# Substitutions in a helical minibinder against DNA-binding protein HU

The binder covers a mixed surface on HU, a DNA-binding protein from the Terrabacteria group. Hydrophobic side chains line one face of a helix, with polar and charged residues toward one end and a strand leading into a loop near the other.

Target sequence: MNKAEIITAIADELMLTKRSVEEIINLFCDTVIETLAKGEEVKLTGFGTFQTRERKERRGVSPQTGAEIVIPSGRTIVFKPSKLLKEKVQ

Starting binder, 81 residues: MSEEEIEAAADEMLKEAARLVVEALSGPSEEAAREMEELYRRFAEAAARSGGSPSKEILHQIEVMRGFYIIFKSIFRALSQ

All structures and binding changes described here are computed predictions, not laboratory measurements.

At the start, binder helix 1 lays A18, R19, V22 and L25 across target L27, F28, T31 and L44, and ends in hydrogen bonds to target K43 and T45. On binder helix 3, E57, H60, E63 and V64 meet the largely polar stretch from target L16 to E23, F68 covers target I24 and L27, and L79 rests against target T45. Each mutant is made from, and compared with, the parent sequence, meaning the best design up to that point.

## 1. E63T

Benchmarked against the parent sequence, the E63T mutant ranks far lower for predicted binding. Binder E63, on helix 3, lies against target L16 and S20 and hydrogen-bonds to the backbone of target T17. Threonine loses that bond and only grazes the other two residues. Its short, beta-branched side chain probably lacks the reach for this site, and is also less suited to a helix. E63 stays.

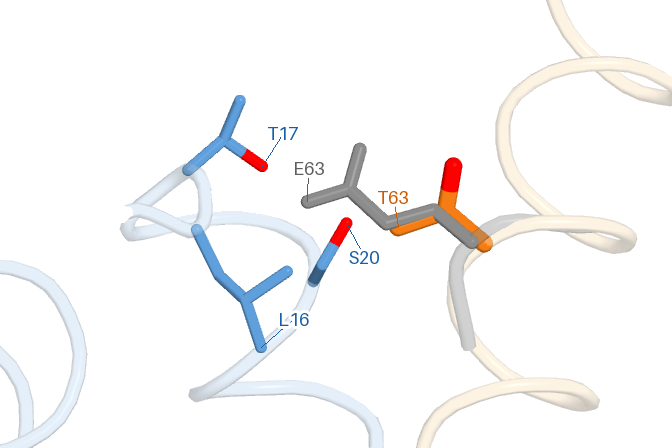
E63T beside target L16, T17 and S20, with the old side chain gray, the new one orange and target residues blue. The close-ups each come from a single predicted structure, whose polar contacts are dashed; the text follows the consensus of the predictions, so the two can differ.

## 2. E57L, E63A, R66F

Under E57L, E63A and R66F, predicted affinity drops sharply. In the parent sequence, binder E57 forms a salt bridge with target R19 and binder E63 bonds to the target T17 backbone, while binder R66 has no consistent partner. The mutant cannot be placed reliably, so its contacts are unknown. Removing both carboxylates from helix 3 is a plausible cause, but the three effects cannot be separated. None is kept.

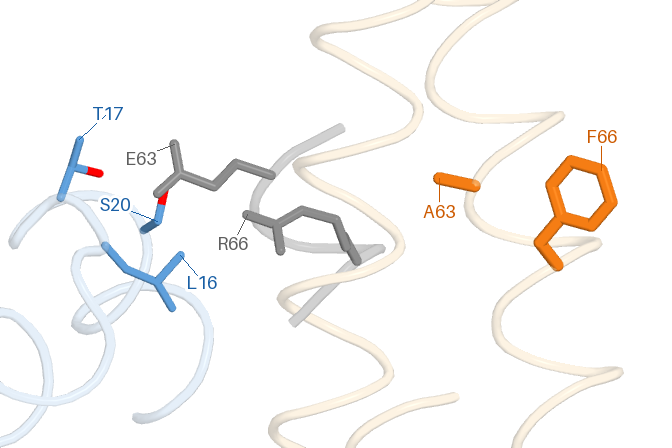
E63A and R66F laid onto the parent's pose, near target L16, T17 and S20.

## 3. D11E, A18G, S26R

When D11E, A18G and S26R are introduced, modelled binding is greatly weakened. Along helix 1 of the parent, D11 sits near the like charge of target E23, A18 touches target L27, and S26 hydrogen-bonds to the target K43 backbone. No trustworthy pose emerges for the mutant. Glutamate preserves the unfavorable charge, glycine can loosen a helix, and arginine is much bulkier than serine, so any of them could contribute. The set is dropped.

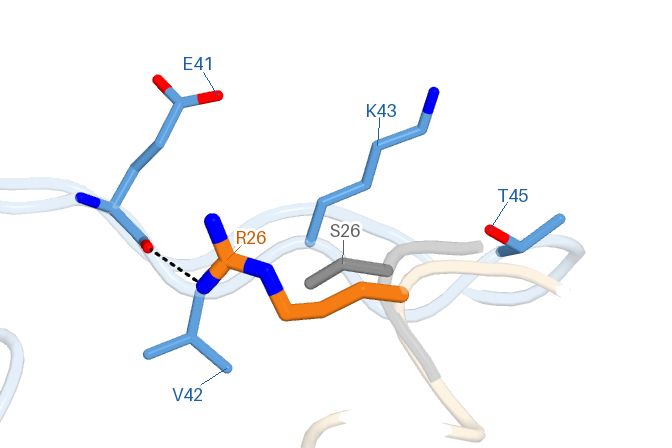
S26R with target E41, V42, K43 and T45.

## 4. L14E, E57F

Compared with the parent sequence, the L14E, E57F mutant ranks far lower for computed binding. Binder L14, on helix 1, brushes target E23 and L27; glutamate there puts a negative charge beside target E23. Binder F57 gives up the salt bridge to target R19 and finds no replacement. Either change could outweigh the hydrogen bonds gained elsewhere, to target T17 and T45. The parent sequence stands.

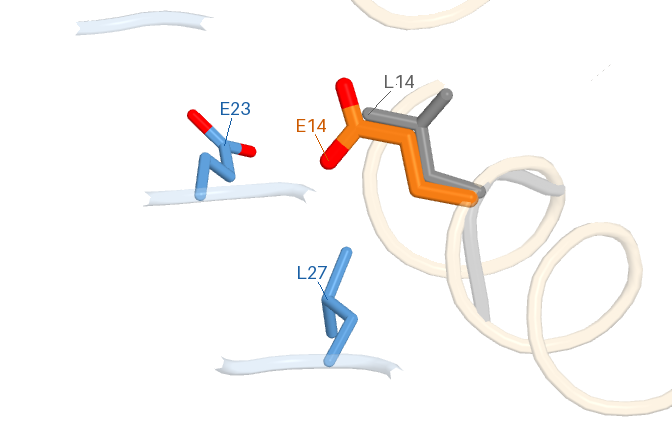
L14E with target E23 and L27.

## 5. A18N, L25V, G27A

With A18N, L25V and G27A, expected affinity falls steeply. In the parent, binder A18 meets target L27, and binder L25 nestles against target F28 and L44 while its backbone bonds to target T45. Binder G27, in the following loop, skims that same threonine. The mutant's placement is too uncertain to read. A polar asparagine facing leucine, or altered backbone geometry at the end of helix 1, might be responsible. All three are discarded.

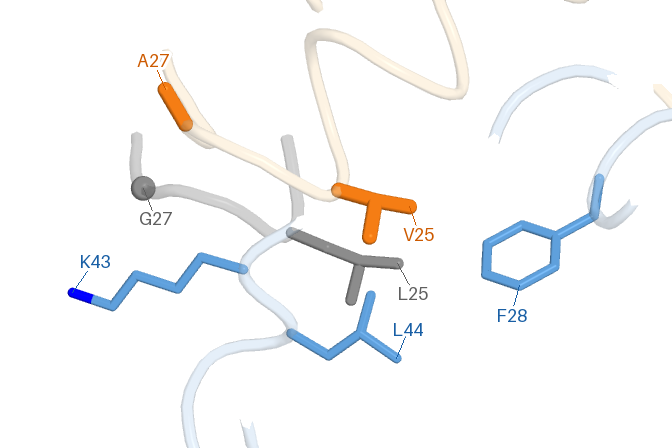
L25V and G27A laid onto the parent's pose, near target F28, K43 and L44.

## 6. V22M

Introducing V22M into the parent sequence weakens predicted binding. Binder V22, on helix 1, sits against target F28 and T31. Methionine keeps those contacts and extends to target T35 and V42, so lost packing does not explain the result. Compact valine may already fit the space, whereas a long, flexible side chain costs more to hold in place. V22 stays.

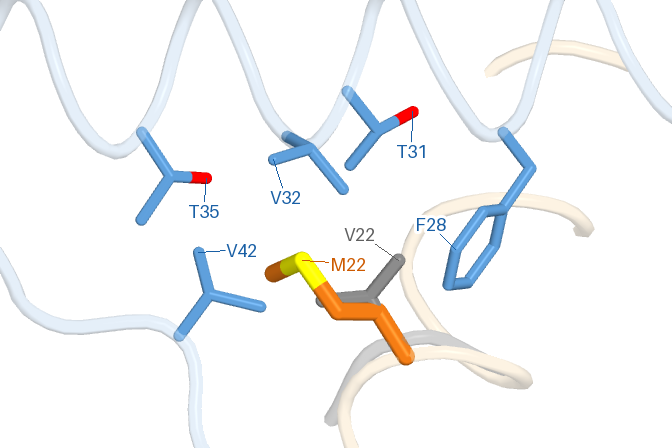
V22M among target F28, T31, V32, T35 and V42.

## 7. S26A, S55T

Set against the parent sequence, the S26A, S55T mutant ranks higher for predicted binding. The hydroxyl of binder S26 bonds to the target K43 backbone. With alanine, the binder's own backbone bonds to that backbone and to target T45, suggesting that the end of helix 1 settles more snugly. Binder loop position 55 has no lasting target contact before or after. S26A is thus the likelier contributor, though it is not isolated. Both substitutions carry forward.

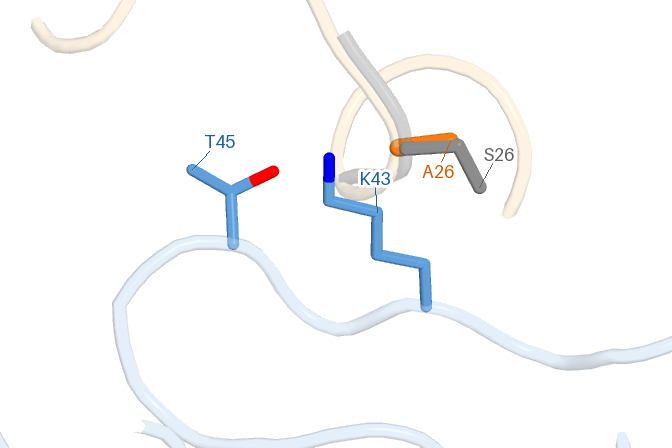
S26A with target K43 and T45.

## 8. L14K, K15G, G27A

Under L14K, K15G and G27A, modelled affinity goes down. Where binder L14 only grazes target L27, lysine lies along target E23 and L27 and forms a salt bridge with the glutamate. Meanwhile, the faint contacts of binder K15 with target L27 and binder G27 with target T45 disappear. Glycine within helix 1 may be costly, as may removing it from the loop, and the lysine itself need not be helpful. None is retained.

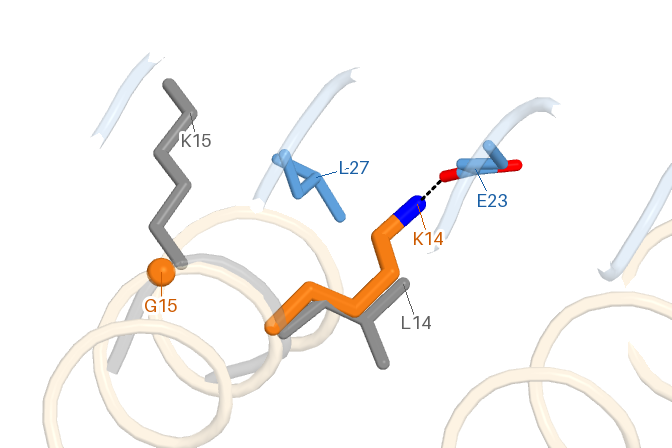
L14K and K15G with target E23 and L27.

## 9. S74R

When S74R enters the parent sequence, predicted binding improves. Binder S74, on helix 3, makes no regular contact with the target. Arginine reaches across to form a salt bridge with target E13 and lean on target L14. Its long aliphatic stem and charged tip appear well matched to these neighbors, extending the interface even as binder E63 loses its packing against target L16. S74R carries forward.

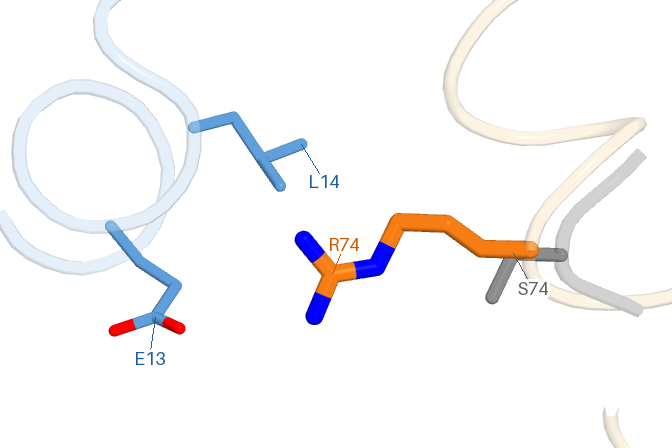
S74R with target E13 and L14.

## 10. F68Y, I70V

Benchmarked against the parent sequence, the F68Y, I70V mutant ranks far lower for modelled binding. On helix 3 of the parent, F68 covers target I24 and L27, while I70 has no stable target partner. The mutant yields no dependable arrangement of the complex. Burying a tyrosine hydroxyl against hydrophobic side chains is a reasonable suspect, although valine could also weaken the helix. Both are dropped.

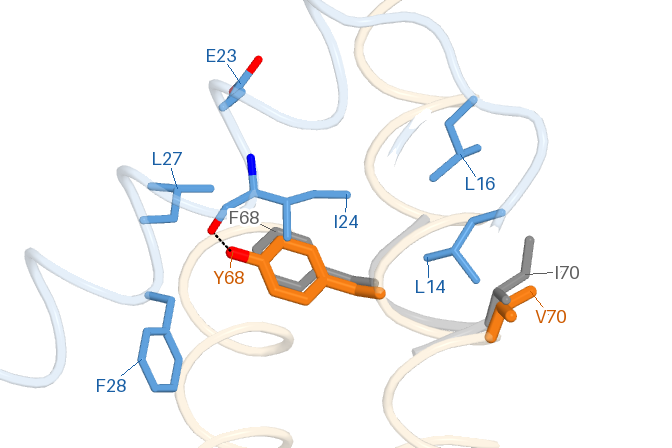
F68Y and I70V with target L14, L16, E23, I24, L27 and F28.

## 11. A10K, A26S

With A10K and A26S, computed affinity declines. Binder position 10, on helix 1, stays out of steady contact. Serine at binder position 26 restores the side-chain bond to the target K43 backbone and keeps the backbone bond to target T45, yet this brings no net benefit. The result agrees with mutant 7 in suggesting a preference for alanine, but again a second substitution clouds the comparison. The parent sequence is unchanged.

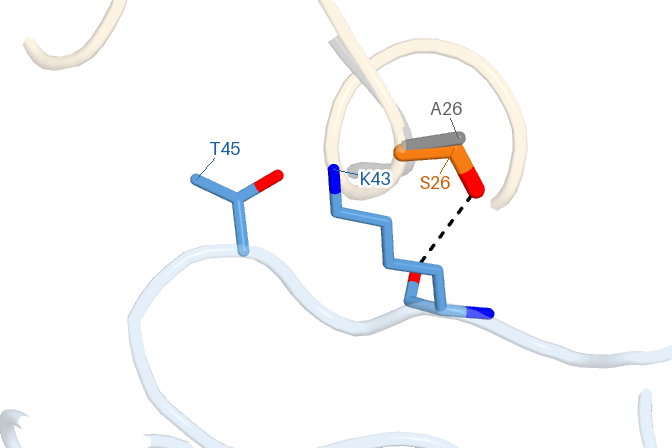
A26S with target K43 and T45.

## 12. L14R

Introducing L14R greatly weakens predicted binding. Binder L14 makes only glancing contact with target E23 and L27, whereas arginine presses against both and forms a salt bridge with the glutamate. These contacts look favorable and do not account for the loss. Mutants with glutamate, lysine and arginine here all fare worse, so perhaps leucine supports the binder's own hydrophobic packing. Binder L14 stays.

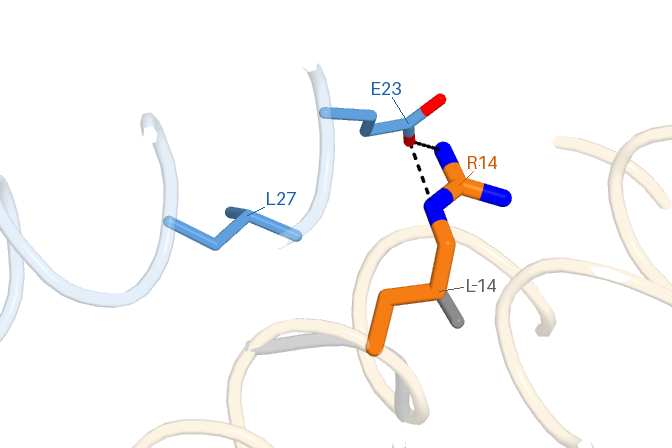
L14R with target E23 and L27.

## 13. L25A, A46V, S53N

Relative to the parent sequence, the L25A, A46V, S53N mutant ranks higher for predicted binding. Alanine at binder position 25 no longer reaches target F28, but keeps the contact with target L44 and the backbone bonds to target T45. Binder positions 46, on helix 2, and 53, in a loop, have no persistent target contact in either design. The contacts leave the gain unexplained, though they suggest that a large side chain is dispensable at position 25. All three substitutions carry forward.

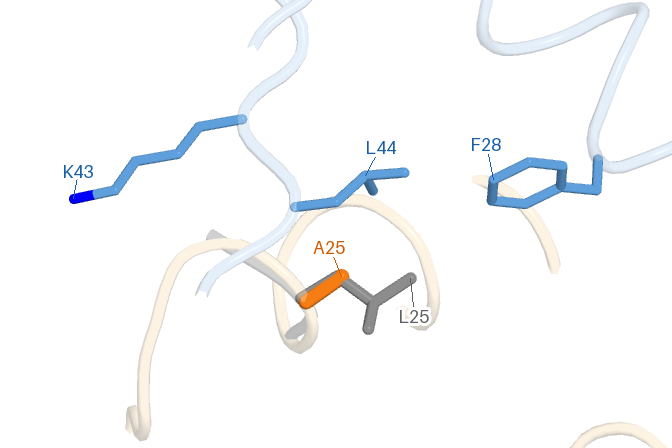
L25A with target F28, K43 and L44.

## 14. R74H

Under R74H, expected affinity goes down. Histidine loses both the salt bridge to target E13 and the packing against target L14, and nearby binder I71 comes away from target L14 and I24. Contacts gained by binder A26, H60 and E63 do not make up the difference. Like serine, histidine is shorter than arginine and is usually neutral, which supports a need for reach and positive charge. R74 stays.

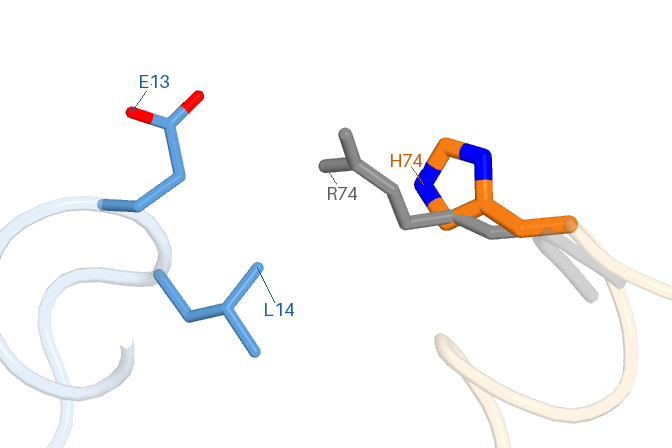
R74H with target E13 and L14.

## 15. E63Q

When E63Q is introduced, predicted binding is left essentially unchanged. In this parent, binder E63 packs against and hydrogen-bonds to target T17 and S20; glutamine only brushes them and target L16. Other contacts may compensate: binder H60 meets target S20, binder R66 bonds to the target M15 backbone, and binder I70 touches target L14. The contrast with threonine suggests that length or helix compatibility matters more than charge, although the two are tested in different parents. E63 is retained.

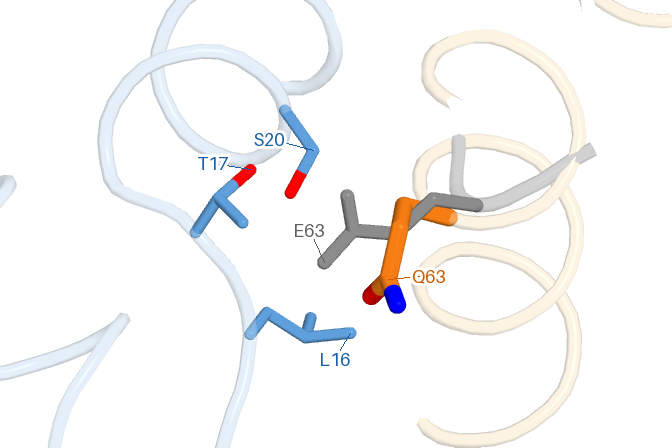
E63Q with target L16, T17 and S20.

## 16. F68M, L79V

Compared with the parent sequence, the F68M, L79V mutant ranks lower for computed binding. Both helix 3 positions keep their partners, with binder M68 on target I24 and L27 and binder V79 on target T45. The contacts therefore offer no clear cause. The smaller side chains may fill these sites less completely, but either could be responsible. Neither is kept.

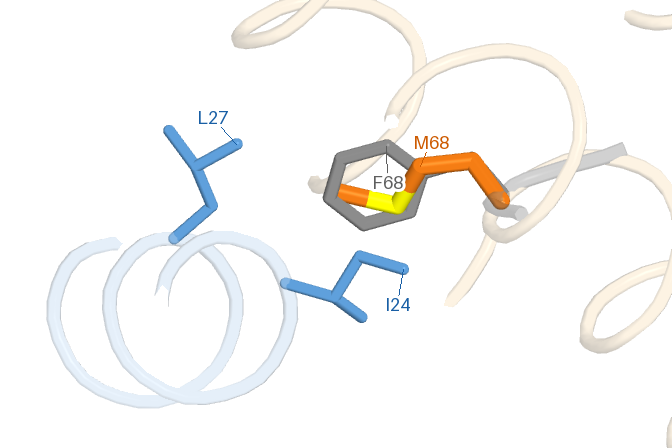
F68M with target I24 and L27.

## 17. V22N, A26D, H60W

With V22N, A26D and H60W, modelled affinity falls sharply. In the parent, binder V22 rests on target F28 and T31, the binder A26 backbone bonds to target T45, and binder H60 lies against target R19. Where the mutant sits is uncertain. It puts a polar amide at a hydrophobic contact, a charge near the target backbone and a bulky ring at the polar end, any of which might disrupt the fit. The set is discarded.

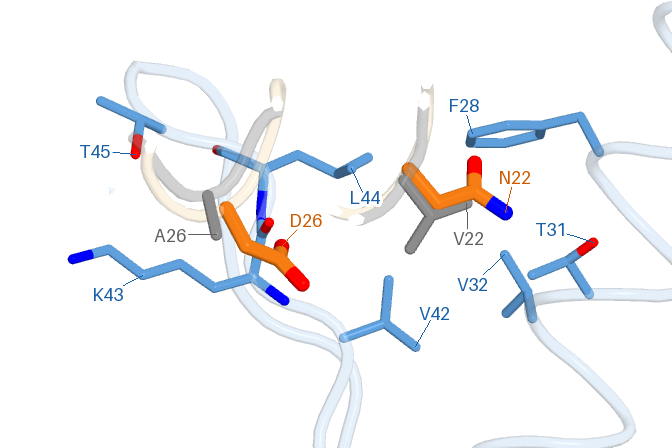
V22N and A26D laid onto the parent's pose, near target F28, T31, K43, L44 and T45.

## 18. R19Q, A26M, E63Y

Introducing R19Q, A26M and E63Y greatly weakens predicted binding. The substitutions replace binder R19, which lies on target T31, binder A26 beside target T45, and binder E63, which bonds to target T17 and S20. No reliable pose is available to show new contacts. Methionine and tyrosine may crowd these close approaches to the target's loops, but no single substitution can be blamed. The parent sequence stands.

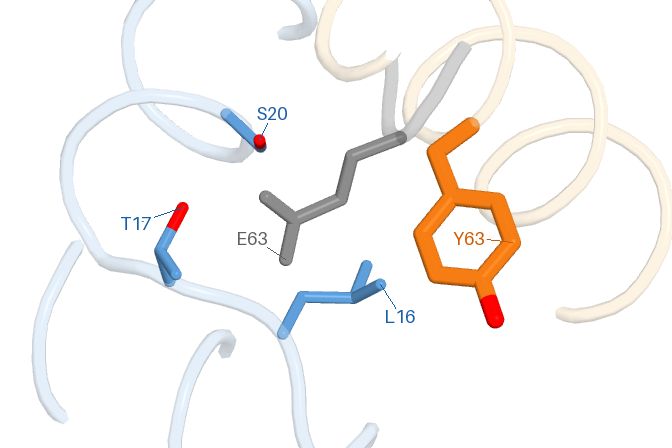
E63Y laid onto the parent's pose, near target L16, T17 and S20.

## The resulting design and what the predictions favor

The best design overall is mutant 13, which carries L25A, S26A, A46V, S53N, S55T and S74R and ranks far above the starting binder for predicted binding.

Final sequence: MSEEEIEAAADEMLKEAARLVVEAAAGPSEEAAREMEELYRRFAEVAARSGGNPTKEILHQIEVMRGFYIIFKRIFRALSQ

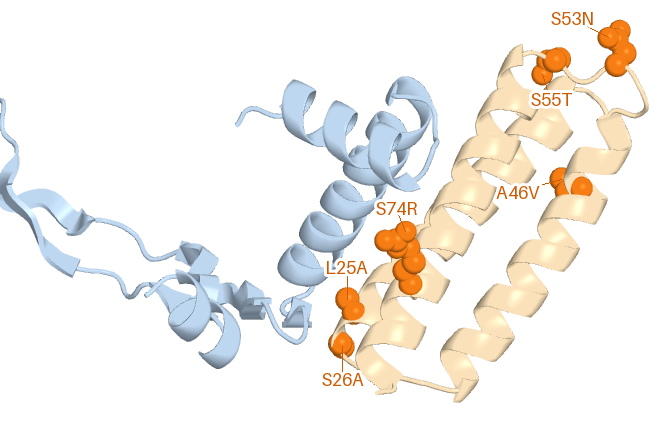
The whole final complex, with the target pale blue, the binder pale orange and side chains that differ from the start as orange spheres.

The predictions favor a closely fitted hydrophobic center, with binder A18 on target L27, compact V22 on target F28 and T31, and aromatic F68 on target I24 and L27. Binder I71 and L79 extend this packing. At the end of helix 1, the favored design has alanines at positions 25 and 26, whose backbones hydrogen-bond to target T45, although neither substitution is tested alone.

Around that center, the clearest predicted gain comes from arginine at binder position 74, reaching target E13 and L14. Binder position 63 appears to suit a long polar side chain, either glutamate or glutamine. Binder E57 pairs with target R19, and both mutants that replace it, each with other changes, fare much worse.

The predictions argue against threonine at binder position 63, methionine at 22, and serine or histidine at 74. They also disfavor arginine at binder position 14 despite its salt bridge, and probably other charges there. More tentatively, from combined substitutions, they discourage polar groups at binder positions 18, 22 and 68 and large or charged residues at 26. On this surface, additional contacts alone do not ensure better predicted binding, and the favored design keeps its center nonpolar while pairing charges at the rim.